A tryptophan on a helix, set beside a β-strand, was the most distinctive residue of the site on the target, a PAS domain-containing protein from Oscillatoriales. The binder was a nanobody, numbered here sequentially along its chain. All structures and binding outcomes were computational estimates, and none was measured.

Target sequence: MYPSYIAGTDQLYPDDNLPLERAWRGESVVVDDIEVHQPDRIIPVEARARPIHDAHGNITFAITTFQDINERQKAEA

Starting nanobody: QVQLQESGGGLVQAGGSLRLSCAASGSISSADGMGWYRQAPGKEREFVATIGSSGSTNYADSVKGRFTISRDNAKNTVYLQMNSLKPEDTAVYYCAVKKYLPDNPFVARPYWGQGTQVTVSS

In silico complex, binder last:
């Protein structure tokens, strides 16, 4: 598993602030301050997470998604 | 692939204490996040406390200062020490484990225990 960093820094992303962790605590979040460090490149990502409640109101699954936003960031620059 | 067994629930007077335990077995490691959730009658299940792989803890505002989560990685067991209990804490308490997918640091699969009843009388 490749480590994640706070974008633009050498600081590891705090594990208790990862989008899925926040969703499990009931937050719905969209963040773009994460970089995934692979052996040969750094990938900036947009991550989305939210809790899922079933028909009984139980939290049975928290979902996060992420996208490589490298091309979007270049276009916006 | 993960089995969770909760214990420690019961009936207690307001102001009292209980300690919940949840033993996890199967495909589990110290890297898996563990936590406690609760559900009162007629309400949605809510977050109570979590403990991450680094030992970082997080608490719902309603229990902060009264509840303490801890884990024993050698036993794959998570605990919830509940002090200064209030009638509002009455609920079924569920243990949870979430396992991140090996190839995706942003996606995890949840596993839930069957729950243990905590009843706080006034």
């Amino acid at each position: 598993m490749y480590p994640s960093y706070i974008a633009g820094t050498d600081q590891l992303y705090p594990d208790d602030n990862l989008p899925l962790e926040r969703a499990w605590r009931g937050e719905s979040v969209v963040v773009d301050d994460i970089e995934v460090h692979q052996p040969d490149r750094i990938i900036p990502v947009e991550a989305r997470a939210r809790p899922i409640h079933d028909a009984h109101g139980n939290i049975t699954f928290a979902i996060t998604t992420f996208q490589d936003i490298n091309e979007r960031q270049k276009a916006e620059a | 692939q993960v089995q969770l067994q909760e214990s420690g629930g019961g009936l207690v007077q307001a102001g009292g204490s209980l300690r919940l335990s949840c033993a996890a077995s199967g495909s589990i490691s110290s890297a898996d996040g563990m936590g406690w959730y609760r559900q009162a009658p007629g309400k949605e299940r809510e977050f109570v406390a979590t403990i991450g792989s680094s030992g970082s803890t997080n608490y719902a505002d309603s229990v902060k200062g009264r509840f303490t989560i801890s884990r024993d990685n050698a036993k794959n067991t998570v605990y919830l020490q509940m002090n200064s209990l209030k009638p509002e804490d009455t609920a079924v308490y569920y243990c949870a484990v979430k396992k991140y997918l090996p190839d995706n640091p942003f996606v995890a699969r949840p596993y839930w225990g069957q729950g243990t009843q905590v009843t706080v009388s006034s």

In the starting model, that tryptophan, W24, met the binder's framework Y37 and CDR3 residues K98 and P110. Nearby, the target's R25 lay against binder F47 and N58. Each round was built on, and compared with, the best design so far, called the parent.

## Round 1: Y100L/F106Y

The predicted affinity conferred by Y100L/F106Y trailed the parent's. In the parent's CDR3, Y100 rested on target L20 and hydrogen-bonded to E21, while F106 lay against target I34, V36, T64 and F66. Leucine could not make that hydrogen bond, and tyrosine brought a hydroxyl to a largely nonpolar patch. The variant had no reliable pose, and either change could have been responsible.

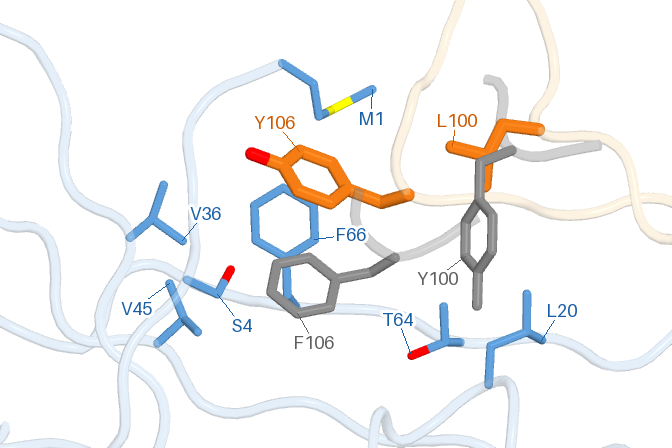
Y100L/F106Y overlaid on the parent's pose near target L20, V36, T64 and F66, with old side chains gray, new ones orange and target residues blue. Each close-up shows one of several predicted models, with close polar atoms joined by dashes; a bond that most other predictions lack is treated as absent in the text.

## Round 2: K98F/F106N

With K98F/F106N included, the binder was expected to underperform the parent. Binder K98 had formed a salt bridge with target E21 and leaned on W24. Phenylalanine removed that charge, while asparagine replaced the ring at 106 with a small polar group. Both were plausible costs, but the complex could not be modelled confidently.

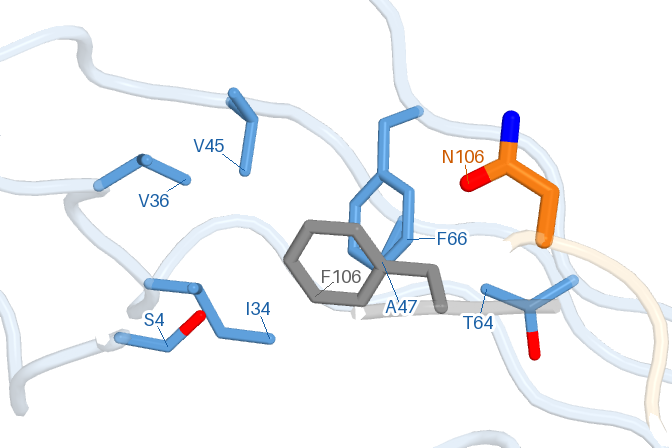
F106N near target I34, V36, T64 and F66.

## Round 3: S56F/P105I

When S56F/P105I was introduced, predicted affinity fell. Binder S56, in CDR2, had only grazed target D16, and P105, in CDR3, had only grazed M1. No dependable pose emerged, and such marginal contacts did not explain the loss.

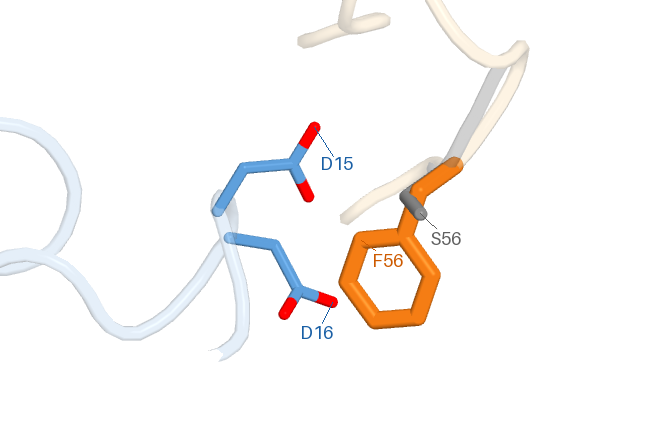
S56F overlaid on the parent's pose near target D15 and D16.

## Round 4: Y100W/N104S

Y100W/N104S likely disfavored complex formation. Tryptophan kept an aromatic ring at binder position 100 but lacked tyrosine's hydroxyl, and may have been less able to bond with target E21. Binder N104 had just brushed target M1. The variant's placement was uncertain, and the two effects were not separated.

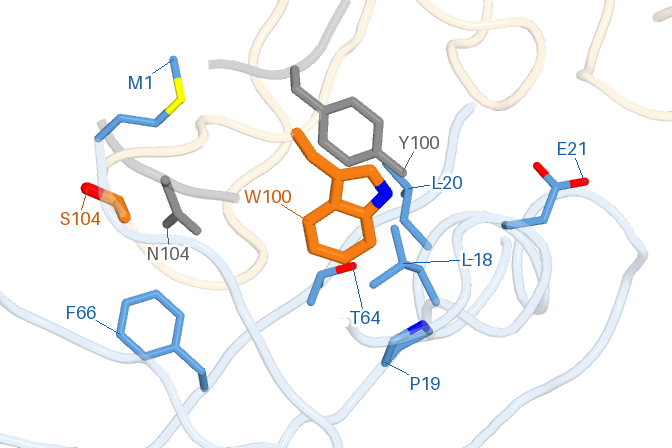
Y100W/N104S near target M1, L20 and E21.

## Round 5: A108I

If tested, A108I was expected to come out far ahead of the parent, and it became the new parent. Alanine at this CDR3 position had scarcely reached target L20 and F61. Isoleucine packed against L20 and W24, and its backbone hydrogen-bonded to that of target A62.

Its neighbors settled along the same target strand: binder F106 gained a backbone hydrogen bond with T64, V107 met I63, and R109 met F61. Binder Y37, E44 and F106 lost contact with target I59, H53 and I34, respectively. The larger hydrophobic side chain probably filled space beside the helix and held CDR3 in position for strand pairing.

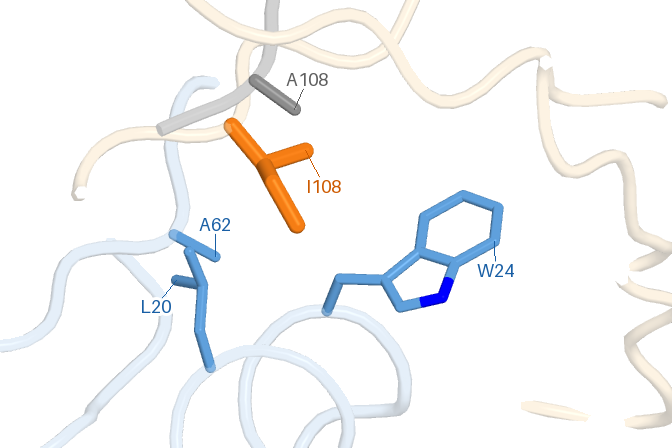
A108I among target L20, W24 and A62, with the old binder overlaid on the new pose.

## Round 6: K98E

The modelled affinity conferred by K98E fell far below the parent's. The change put a negative charge where the binder's lysine had paired with target E21 and lain against W24. No credible pose remained, consistent with loss of the salt bridge, perhaps compounded by repulsion.

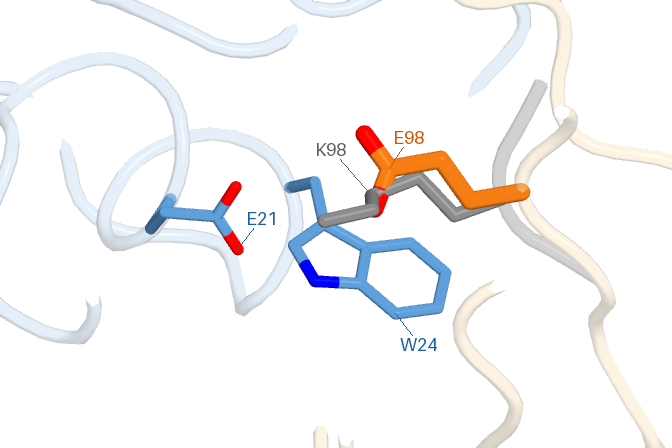
K98E overlaid on the parent's pose beside target E21 and W24.

## Round 7: F106V

Carrying F106V, the binder was predicted to underperform the parent by a wide margin. Binder F106 had covered target M1, T64 and F66 while pairing with the T64 backbone. Valine was hydrophobic but perhaps too short to cover this surface, and the variant could not be placed with confidence.

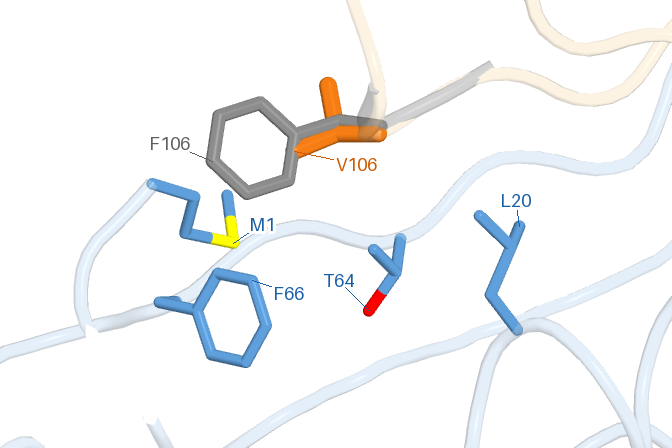
F106V near target M1, L20, T64 and F66.

## Round 8: M34A/P110G

When M34A/P110G was introduced, predicted affinity rose, and both changes were carried forward. Binder M34, in CDR1, had been at the fringe of target W24, and alanine made no stable contact. Binder P110 had sat loosely by target I59, T60 and F61, whereas glycine formed a backbone hydrogen bond with T60.

Glycine has the amide hydrogen that proline lacks, which may have let the strand pairing extend, although neither change was tried alone. In the framework, Y37 gained a hydrogen bond to target W24, and R45 engaged G57 and the H56 backbone. Binder Q39 lost its bond to H56, T50 left W24, and V107 left F61.

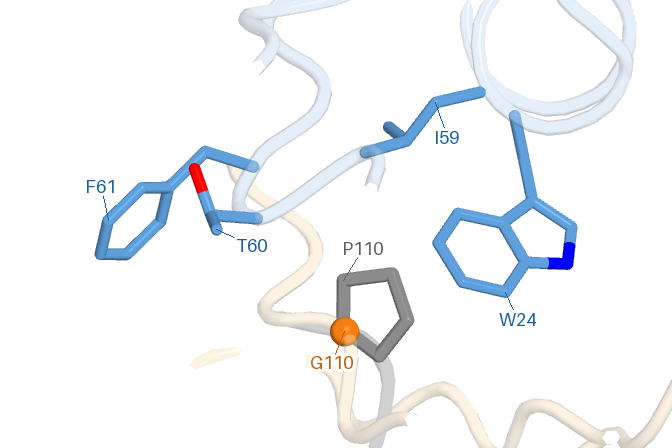
P110G beside target W24, I59, T60 and F61.

## Round 9: K98F/G110S

K98F/G110S likely disfavored complex formation strongly. The binder lost the charge that paired with target E21 and gained a side chain where G110 met the T60 backbone. Serine might have crowded that approach, but with no trustworthy pose and K98 also changed, its own effect remained unknown.

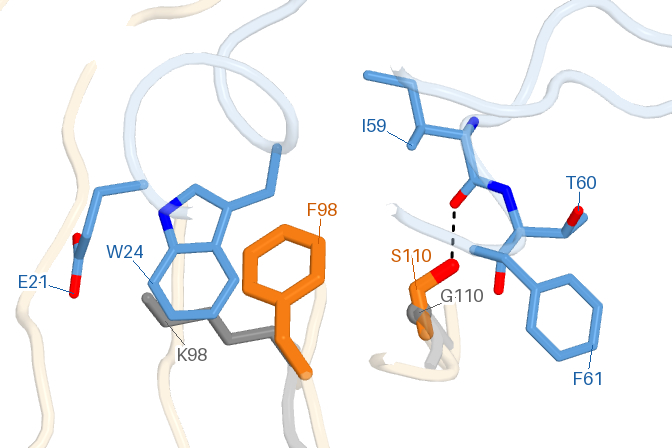
K98F/G110S near target E21, W24, I59, T60 and F61.

## Round 10: F106L

In a test, F106L was expected to finish about level with the parent, which was retained. Leucine lost the contact with target M1 but kept the packing on T64 and F66 and the backbone bond to T64. An aromatic ring thus seemed unnecessary, provided the side chain reached farther than valine.

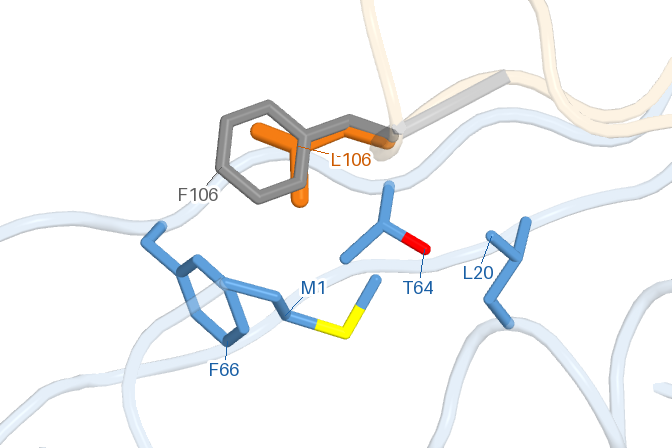
F106L near target M1, L20, T64 and F66.

## Round 11: F106W

The computed affinity conferred by F106W roughly equalled the parent's, and the change was not kept. Like leucine, tryptophan preserved the target T64 and F66 contacts, including the backbone bond, without M1. The patch apparently accepted extra bulk without rewarding it.

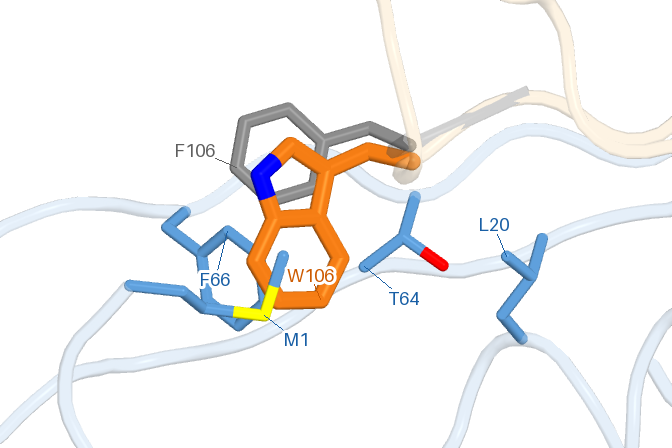
F106W near target M1, L20, T64 and F66.

## Round 12: V97I/Y100P

With V97I/Y100P present, the binder was predicted to underperform the parent. Binder position 97, in CDR3, stayed only marginally in touch with target W24. Proline at 100 gave up both the L20 packing and the E21 hydrogen bond, while binder I108 gained packing on target A62. Losing the tyrosine was the likelier cause, though it was not isolated.

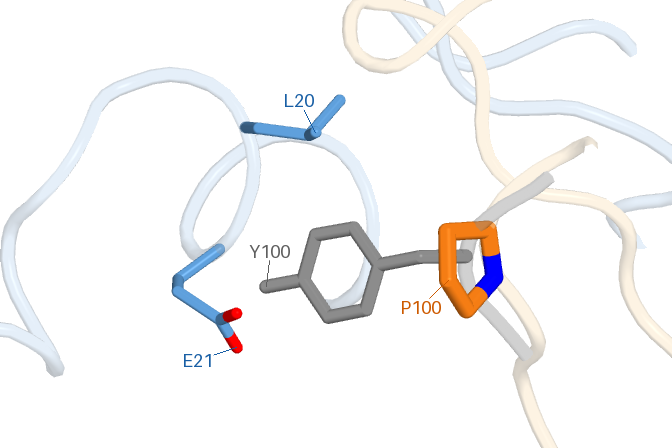
Y100P near target L20 and E21.

## Round 13: I108S

When I108S was introduced, modelled affinity fell. Serine kept the backbone bond to target A62 and both touched and hydrogen-bonded to W24, but it no longer reached L20. Binder A96 and W112 also lost their packing on W24, and Y37 lost a hydrogen bond to it. As with the original alanine, a small side chain seemed to leave this hydrophobic space underfilled.

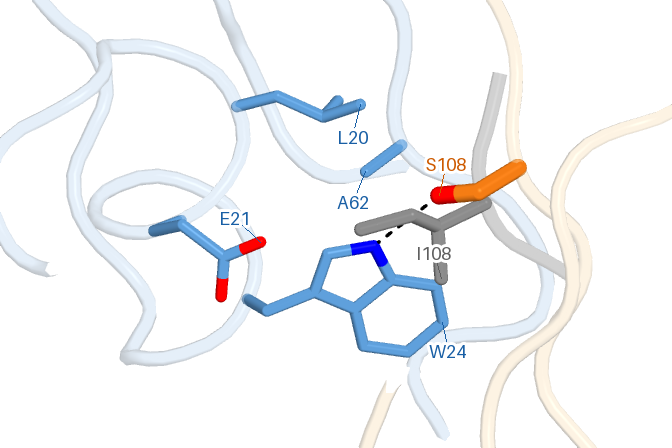
I108S among target L20, E21, W24 and A62.

## Round 14: A31I

A31I likely favored complex formation, and it was carried forward. Neither alanine nor isoleucine at this CDR1 position made a lasting target contact. Elsewhere, binder R45 lost packing on target N58, and W112 lost packing on W24. The contacts did not account for the gain.

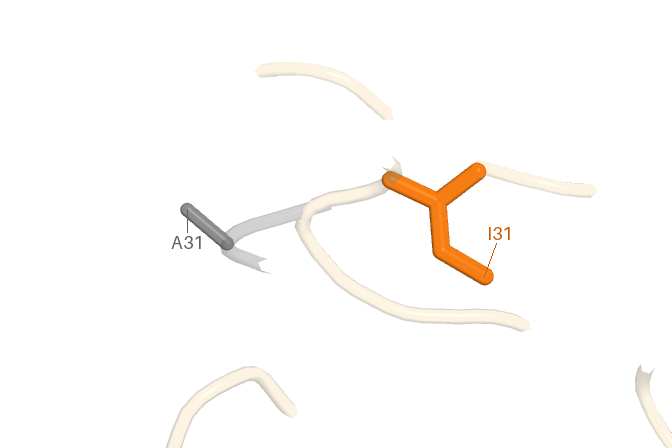
A31I, with the old binder overlaid on the new pose and no target residue close enough to draw.

## Round 15: V107E/R109W

If tested, V107E/R109W was expected to land far behind the parent. Binder V107 and R109 had rested on target I63 and F61, within the paired stretch of CDR3. Glutamate placed a charge by a hydrophobic residue, and tryptophan replaced a flexible chain with a rigid ring. Either could have disturbed the pairing, and no convincing pose was found.

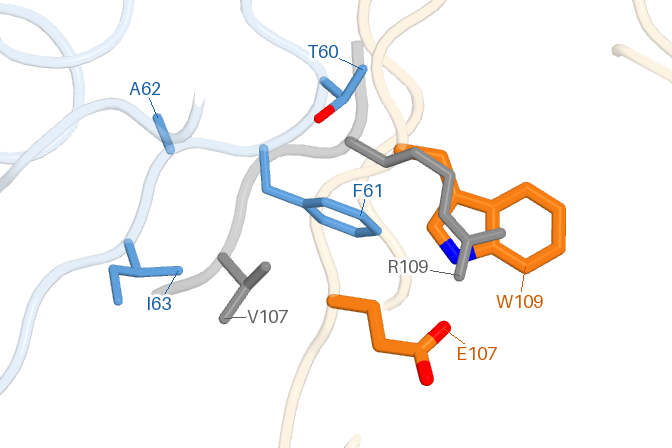
V107E/R109W overlaid on the parent's pose along target T60, F61, A62 and I63.

## Round 16: K98F

The predicted affinity conferred by K98F alone lagged far behind the parent's. Phenylalanine packed on target W24 and I59, and binder S54 gained a hydrogen bond to D15. However, the salt bridge to target E21 vanished, along with Y100's bond to E21 and A96's contact with W24. Added packing apparently could not replace the charge pair, which fitted every other replacement of K98.

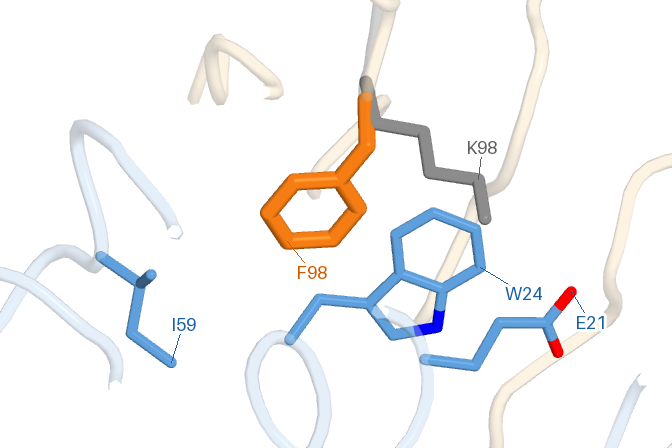
K98F near target E21, W24 and I59.

## The resulting design

The best design, from round 14, carried A31I/M34A/A108I/P110G. Its interface was modelled confidently, and it was predicted to bind far better than the starting nanobody.

Final nanobody: QVQLQESGGGLVQAGGSLRLSCAASGSISSIDGAGWYRQAPGKEREFVATIGSSGSTNYADSVKGRFTISRDNAKNTVYLQMNSLKPEDTAVYYCAVKKYLPDNPFVIRGYWGQGTQVTVSS

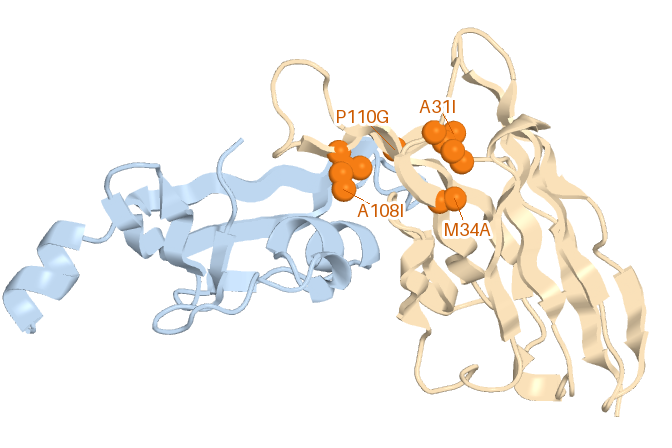
The whole final complex, with the target pale blue, the binder pale orange and side chains differing from the start as orange spheres.

## What the target wanted

The predictions favored a CDR3 that paired with the target strand, with binder residues 106, 108 and 110 bonding to the backbones of T64, A62 and T60. Position 108 needed hydrophobic bulk against target L20 and W24, with isoleucine preferred to alanine or serine. Position 106 needed a sizeable hydrophobic side chain over target F66, and phenylalanine, leucine and tryptophan served about equally. Glycine at 110 was favored together with alanine at 34, and isoleucine at 31 helped for unclear reasons.

On the helix, the predictions favored lysine at binder position 98 opposite target E21 and, less certainly, tyrosine at 100 spanning L20 and E21. Framework Y37, R45, F47 and W112 completed the modelled interface around target W24, R25 and the H56–I59 loop, but were never varied. The clearest things to avoid were removing or reversing the charge at 98, shrinking 106 or 108, and combining glutamate at 107 with tryptophan at 109.